Target, a GIY-YIG domain-containing protein from Bradyrhizobium: MRGEPKAVKAKFGQLIRSPMVQFPNAGERLDVPRLQGVYIIYDPKGRVAHVGRTVRGKRGLHQRLSNHMQGKSSFVAKALDGKGSVLRGRYKYRFIEIKGNRLRAFLEAFAIGQLCPDHIGDGALLSE

Starting nanobody: EVQLVESGGGLVQAGGSLRLSCVASGIIIRLNLMAWYRQPPGNERDWVATIHRKQLTYADSVKGRFTVSRDNAKNTLYLQMNSLEPEDTATYYCWDNKNKIWGQGTLVTVSS

Modelled complex:
Amino acid sequence: MRGEPKAVKAKFGQLIRSPMVQFPNAGERLDVPRLQGVYIIYDPKGRVAHVGRTVRGKRGLHQRLSNHMQGKSSFVAKALDGKGSVLRGRYKYRFIEIKGNRLRAFLEAFAIGQLCPDHIGDGALLSE
Amino acid sequence: EVQLVESGGGLVQAGGSLRLSCVASGIIIRLNLMAWYRQPPGNERDWVATIHRKQLTYADSVKGRFTVSRDNAKNTLYLQMNSLEPEDTATYYCWDNKNKIWGQGTLVTVSS
């Protein structure tokens, strides 16, 4: 237990220094690992719009970010009026692969607190 | 062995241009998410530009002045830097996000 806060902080440092990637333009494919991880979505002005993690999808980060572009997420429903296509060519993201469920949850929570994204998960049963 | 080797750095006056190269060996970078970073003296490494397939993404501070490109036949990543400013002074690093590999860096010094 003593090592977990340090590990979370280290992974947060890695996440916020990871390469920034623009969402693909119309007709282009999303190319991210099909592994589990944590990600940050930035609006066109560079503000942090959303922080999320993968939970159970077999295609991990790829499935999660694809869902956003397809309008199949609470973030897009609330922040973009369901128009996931608005992400394409305009929004950007960062991501990091994290295998462990516990570390992903802690990292997501830590990143939300540090970055104060415009969209945060609500108390309802909706998930990202 | 897997390596990324940057070159093309040097001393240049403000307003000048340089082209940096990053030659990859032991891996093929054509499909990899590749990035340029820079580390100003006494500071942390900062992200500069990303190339991922046909998608190019730039930090606001370099947009319009820097261009990232890739020559797949030479397995080489480039950074064309135009209209250089003294704040562009840094050691520039190439990064392969798939393999988690840094290059050794190449120093760029921009004099006023």

Numbering is sequential along each chain, with no antibody scheme. The site centers on a target loop containing Pro19, Met20 and Val21, near helical Arg17, loop residue Asp31 and strand residue Lys92. All structures and binding verdicts here come from computation, not experiment. Each mutant is made from, and compared with, the best design so far, called the reference.

## Arginine at 31

What does L31R do in CDR1? Predicted binding is stronger, and this mutant becomes the reference. Both leucine and arginine only graze target Asp31. Attraction between opposite charges may help, but the contacts do not explain the gain.

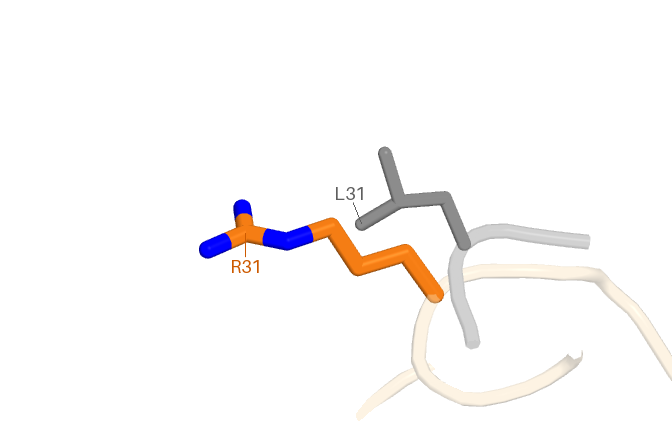
L31R, with the old side chain gray and the new one orange; target residues, blue in these close-ups, are too distant to appear here. These views use one predicted model apiece and draw its polar contacts as dashes; the text goes by what most predictions agree on, which may be fewer bonds.

## Isoleucine at 55

How does Q55I fare in CDR2? Predicted affinity is about unchanged, so the reference stays. Glutamine's hydrogen bond to target Glu28 gives way to isoleucine packing against target Gln22 and Pro24, apparently an even trade.

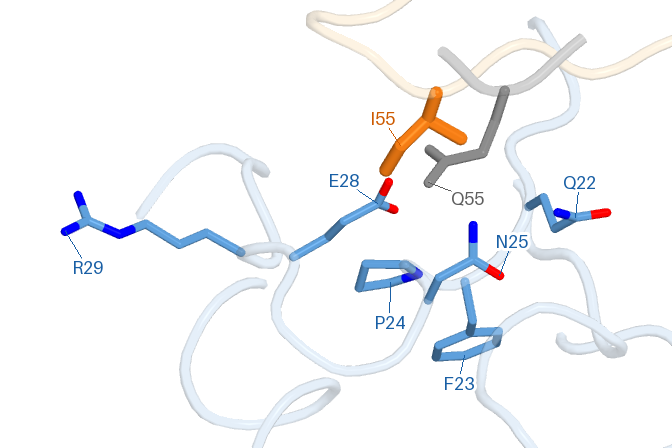
Q55I with target Gln22, Pro24 and Glu28.

## Arginine at 57

What follows from T57R in CDR2? It is predicted to destabilize the complex severely. Threonine rests against target Met20 and Lys92, whereas the mutant cannot be placed reliably. Arginine may be too long here, and its charge may repel the lysine.

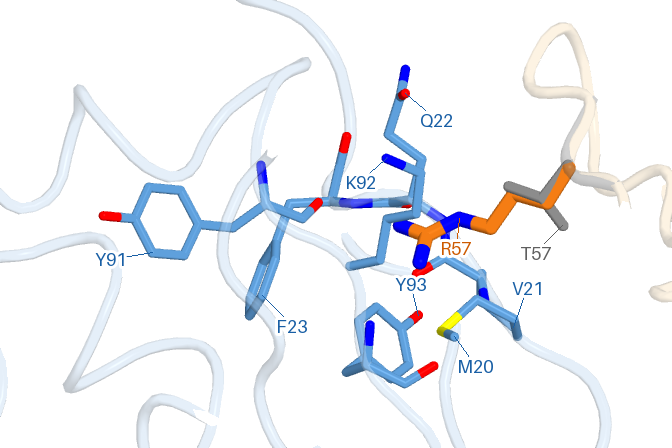
T57R, laid onto the reference pose, with target Met20 and Lys92.

## Positions 31, 35 and 57

How does R31P+A35I+T57V compare? It is far inferior by the score. Binder Ile35 and Val57 keep their predecessors' partners, but Pro31 makes no lasting contact. The binder also loses Leu33's packing on target Pro19 and hydrogen bonds to the target backbone at Arg17 and Asp31. No single mutation can be blamed.

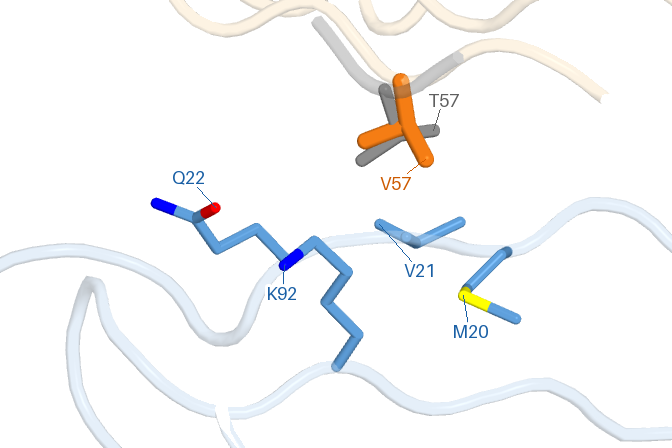
T57V with target Met20 and Lys92.

## Asparagine at 55

What is the effect of Q55N? It is expected to enhance affinity and joins L31R in the reference. The shorter amide bonds to the backbone of target Gln22 instead of to target Glu28, which may hold CDR2 more snugly against the loop. Binder Arg53 and Thr57 also gain packing, though they did so with Q55I too.

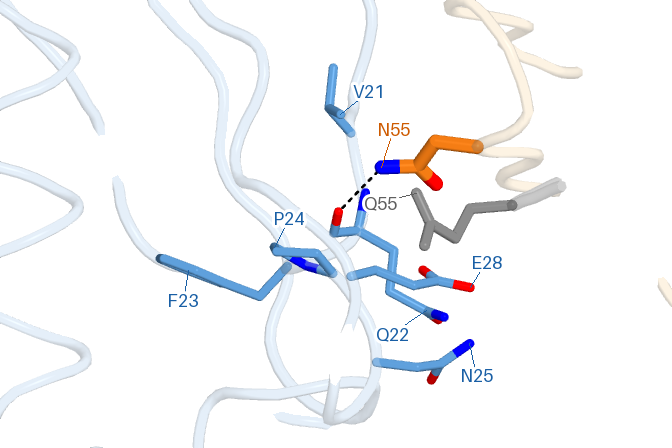
Q55N with target Gln22 and Glu28.

## Glutamine at 97

What does N97Q do in CDR3? Predicted binding is much weaker. Asparagine lies against target Pro19, while glutamine only brushes it and target Phe95. Despite new hydrogen bonds elsewhere, binder Leu33 leaves target Phe95 and binder Arg53 loses packing on target Asp31. The longer side chain seems to unsettle its present neighbors.

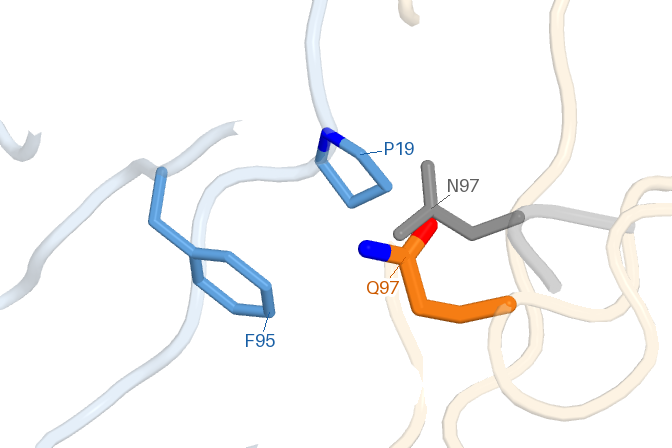
N97Q with target Pro19 and Phe95.

## Positions 55, 57 and 97

How does N55R+T57S+N97H perform? Predicted affinity is far lower. Binder Arg55 adds a salt bridge to target Glu28, and His97 reaches target Phe95. However, Ser57 keeps only target Lys92, giving up threonine's contacts with target Met20, Val21 and Gln22. That loss may outweigh the gains, although the mutations cannot be separated.

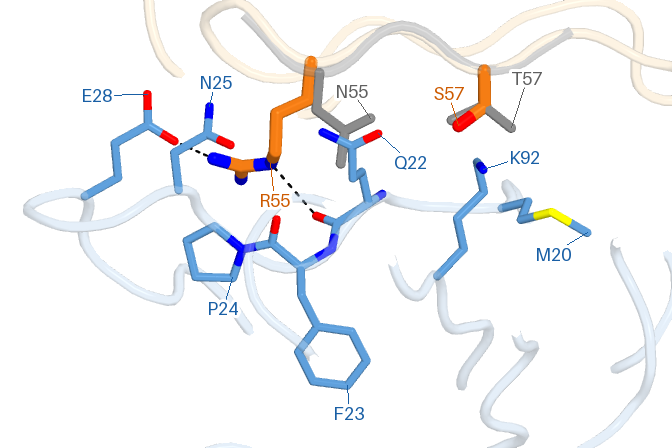
N55R+T57S, with the old binder laid onto the new pose, beside target Met20, Gln22, Glu28 and Lys92.

## Arginine at 97

And N97R? It is expected to reduce affinity. Arginine forms a salt bridge with target Asp31 and lies against target Phe95, but binder positions 33, 35 and 97 all lose their packing on target Pro19. The charge pair apparently cannot make up for uncovering the proline.

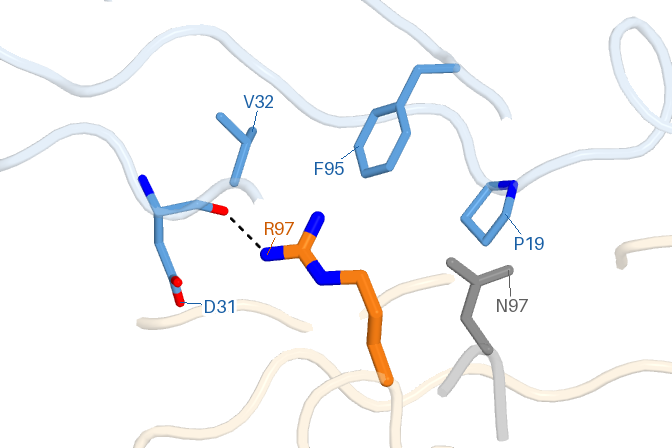
N97R with target Pro19, Asp31 and Phe95.

## Positions 33, 53 and 97

What comes of L33I+R53N+N97Q? It is predicted to stabilize the complex, and all three mutations enter the reference. Binder Ile33 keeps target Phe95 and swaps target Pro19 for Val21, while Gln97 covers both the proline and the phenylalanine. Binder Asn53 trades a salt bridge with target Asp31 for packing on target Glu28 and a hydrogen bond to the backbone of target Arg29.

N97Q alone scored far lower, so its value evidently depends on the accompanying mutations, perhaps because isoleucine leaves it room on the proline.

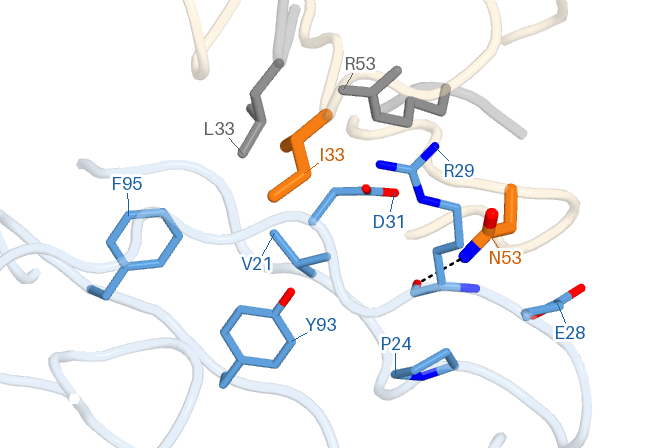
L33I+R53N with target Val21, Glu28, Arg29, Asp31 and Phe95.

## Serine at 30

Does R30S in CDR1 matter? The score is essentially level, and the reference is kept. Neither side chain makes sustained contact with the target, which probably explains the indifference.

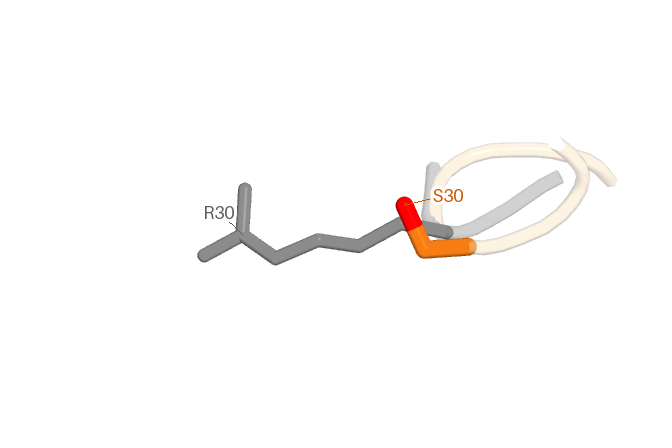
R30S, with no target residue near enough to draw.

## Leucine at 97

What happens with Q97L? Predicted binding is weaker. Leucine keeps target Phe95 but lets go of target Pro19, and binder Asn53 loses its bond to the backbone of target Arg29. Greater hydrophobicity seems no substitute for a shape that spans both rings.

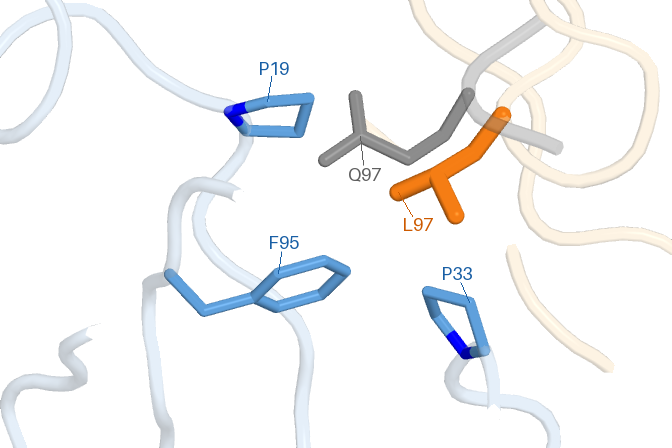
Q97L with target Pro19 and Phe95.

## Tyrosine at 50

How does T50Y fare in CDR2? It is expected to reduce affinity sharply. Threonine nestles against target Pro19, Met20 and Val21 and bonds to the methionine's backbone. With tyrosine no trustworthy pose emerges, suggesting that the ring does not fit.

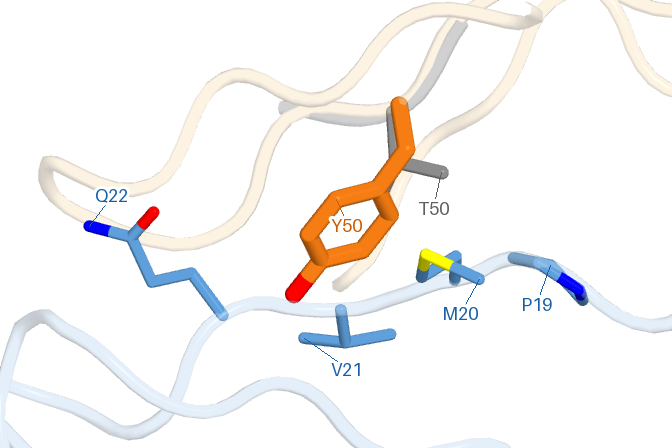
T50Y, laid onto the reference pose, with target Pro19, Met20 and Val21.

## Positions 31, 50 and 55

What does R31Y+T50S+N55P bring? It is far inferior by the score. Binder Tyr31 only skims target Arg29, against which arginine packed, and Ser50 keeps threonine's hydrogen bond without its packing. Binder Pro55 has no donor to replace asparagine's bonds to target Gln22, Asn25 and Glu28. Any of these losses could contribute.

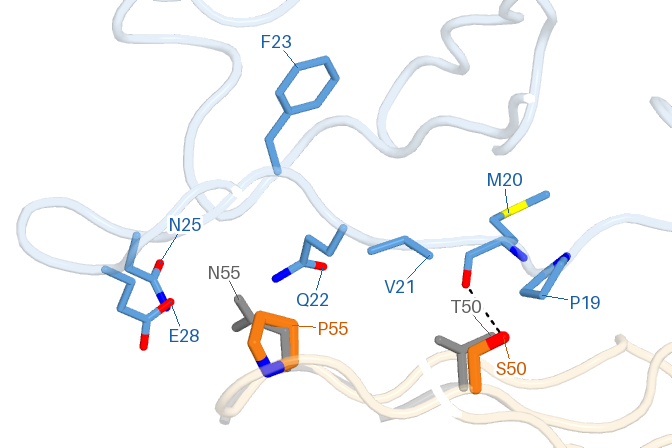
N55P+T50S with target Pro19, Met20, Gln22, Asn25 and Glu28.

## Positions 33, 55 and 57

How does I33W+N55I+T57V compare? Predicted affinity is much lower, with no dependable pose. Tryptophan may crowd the space that isoleucine fills beside target Val21 and Phe95. The other mutations remove side chains that hydrogen-bond to the target loop, so the cause remains unresolved.

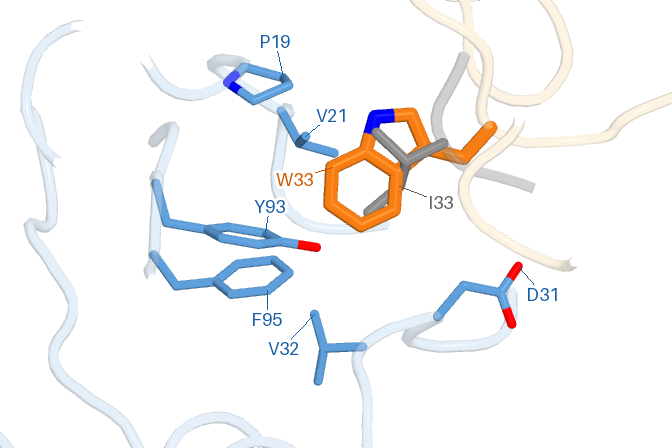
I33W with target Val21 and Phe95.

## Tryptophan at 56

What about L56W in CDR2? Predicted binding holds steady, and the mutation is not kept. Both residues make only glancing contact with target Gln22, so the added bulk probably lies outside the interface.

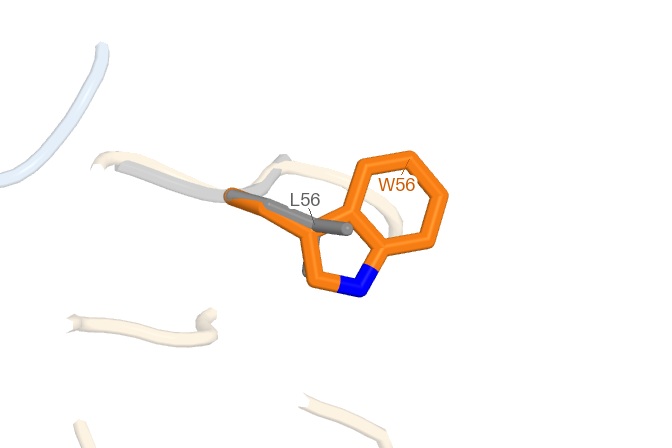
L56W, with no target residue near enough to draw.

## Positions 31, 53 and 97

What results from R31L+R53N's glycine counterpart, written from the current reference as R31L+N53G+Q97H? It is predicted to destabilize the complex greatly. Binder His97 retains target Pro19 and Phe95, but Leu31 scarcely reaches target Arg29, and Gly53 loses asparagine's hold on target Glu28 and Arg29. Binder Thr50 also sheds packing. A looser grip across the site is plausible, with no single cause isolated.

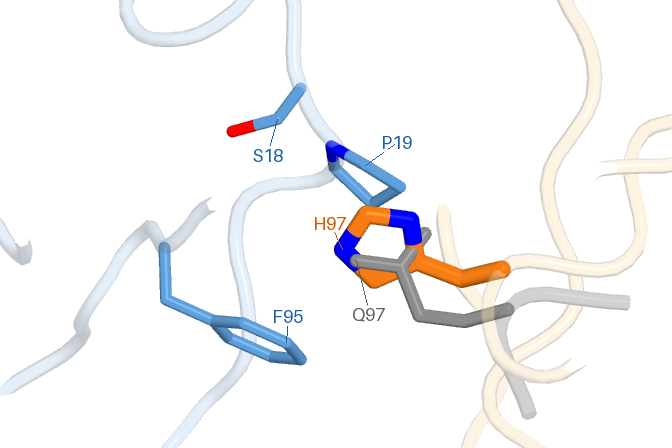
Q97H with target Pro19 and Phe95.

## Alanine at 50

What does T50A change? Predicted affinity is about the same, and threonine stays. Alanine lacks the hydrogen bond to the backbone of target Met20 and only lightly touches that residue and target Pro19. Given the tyrosine result, small size seems to matter more here than the hydroxyl.

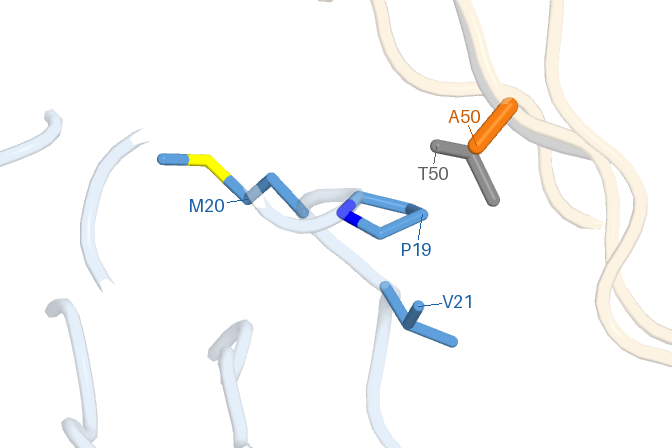
T50A with target Pro19, Met20 and Val21.

## What the target wants

The best design carries L31R+L33I+R53N+Q55N+N97Q and is far superior to the start by the score: EVQLVESGGGLVQAGGSLRLSCVASGIIIRRNIMAWYRQPPGNERDWVATIHNKNLTYADSVKGRFTVSRDNAKNTLYLQMNSLEPEDTATYYCWDQKNKIWGQGTLVTVSS

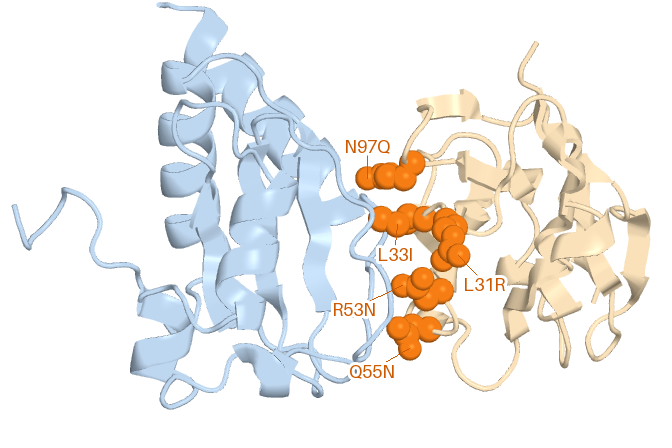
The final complex, with the target pale blue, the binder pale orange and the changed side chains as orange spheres.

The predictions favor close packing around target Pro19, Met20, Val21 and Phe95. Binder Ala35, Tyr37 and Trp47 cover the proline, position 50 suits a small residue such as threonine or alanine, and Ile33 works with Gln97 in the presence of Asn53.

Along CDR2 they favor compact polar side chains: Asn53 at target Glu28 and Arg29, Asn55 at target Gln22, Asn25 and Glu28, and Thr57 at target Met20. Binder His52 bonds to target Asp31. Arginine is preferred to leucine at binder position 31, although it ends up near the like-charged target Arg29. Binder Glu44 and Lys100 form salt bridges with target Arg17 and Glu97, but their value is untested. Binder positions 30 and 56 tolerate the substitutions tried.

The predictions argue against bulk at binder positions 50 and 57, and possibly 33, and against gaining a salt bridge or a more hydrophobic side chain at the cost of packing on target Pro19.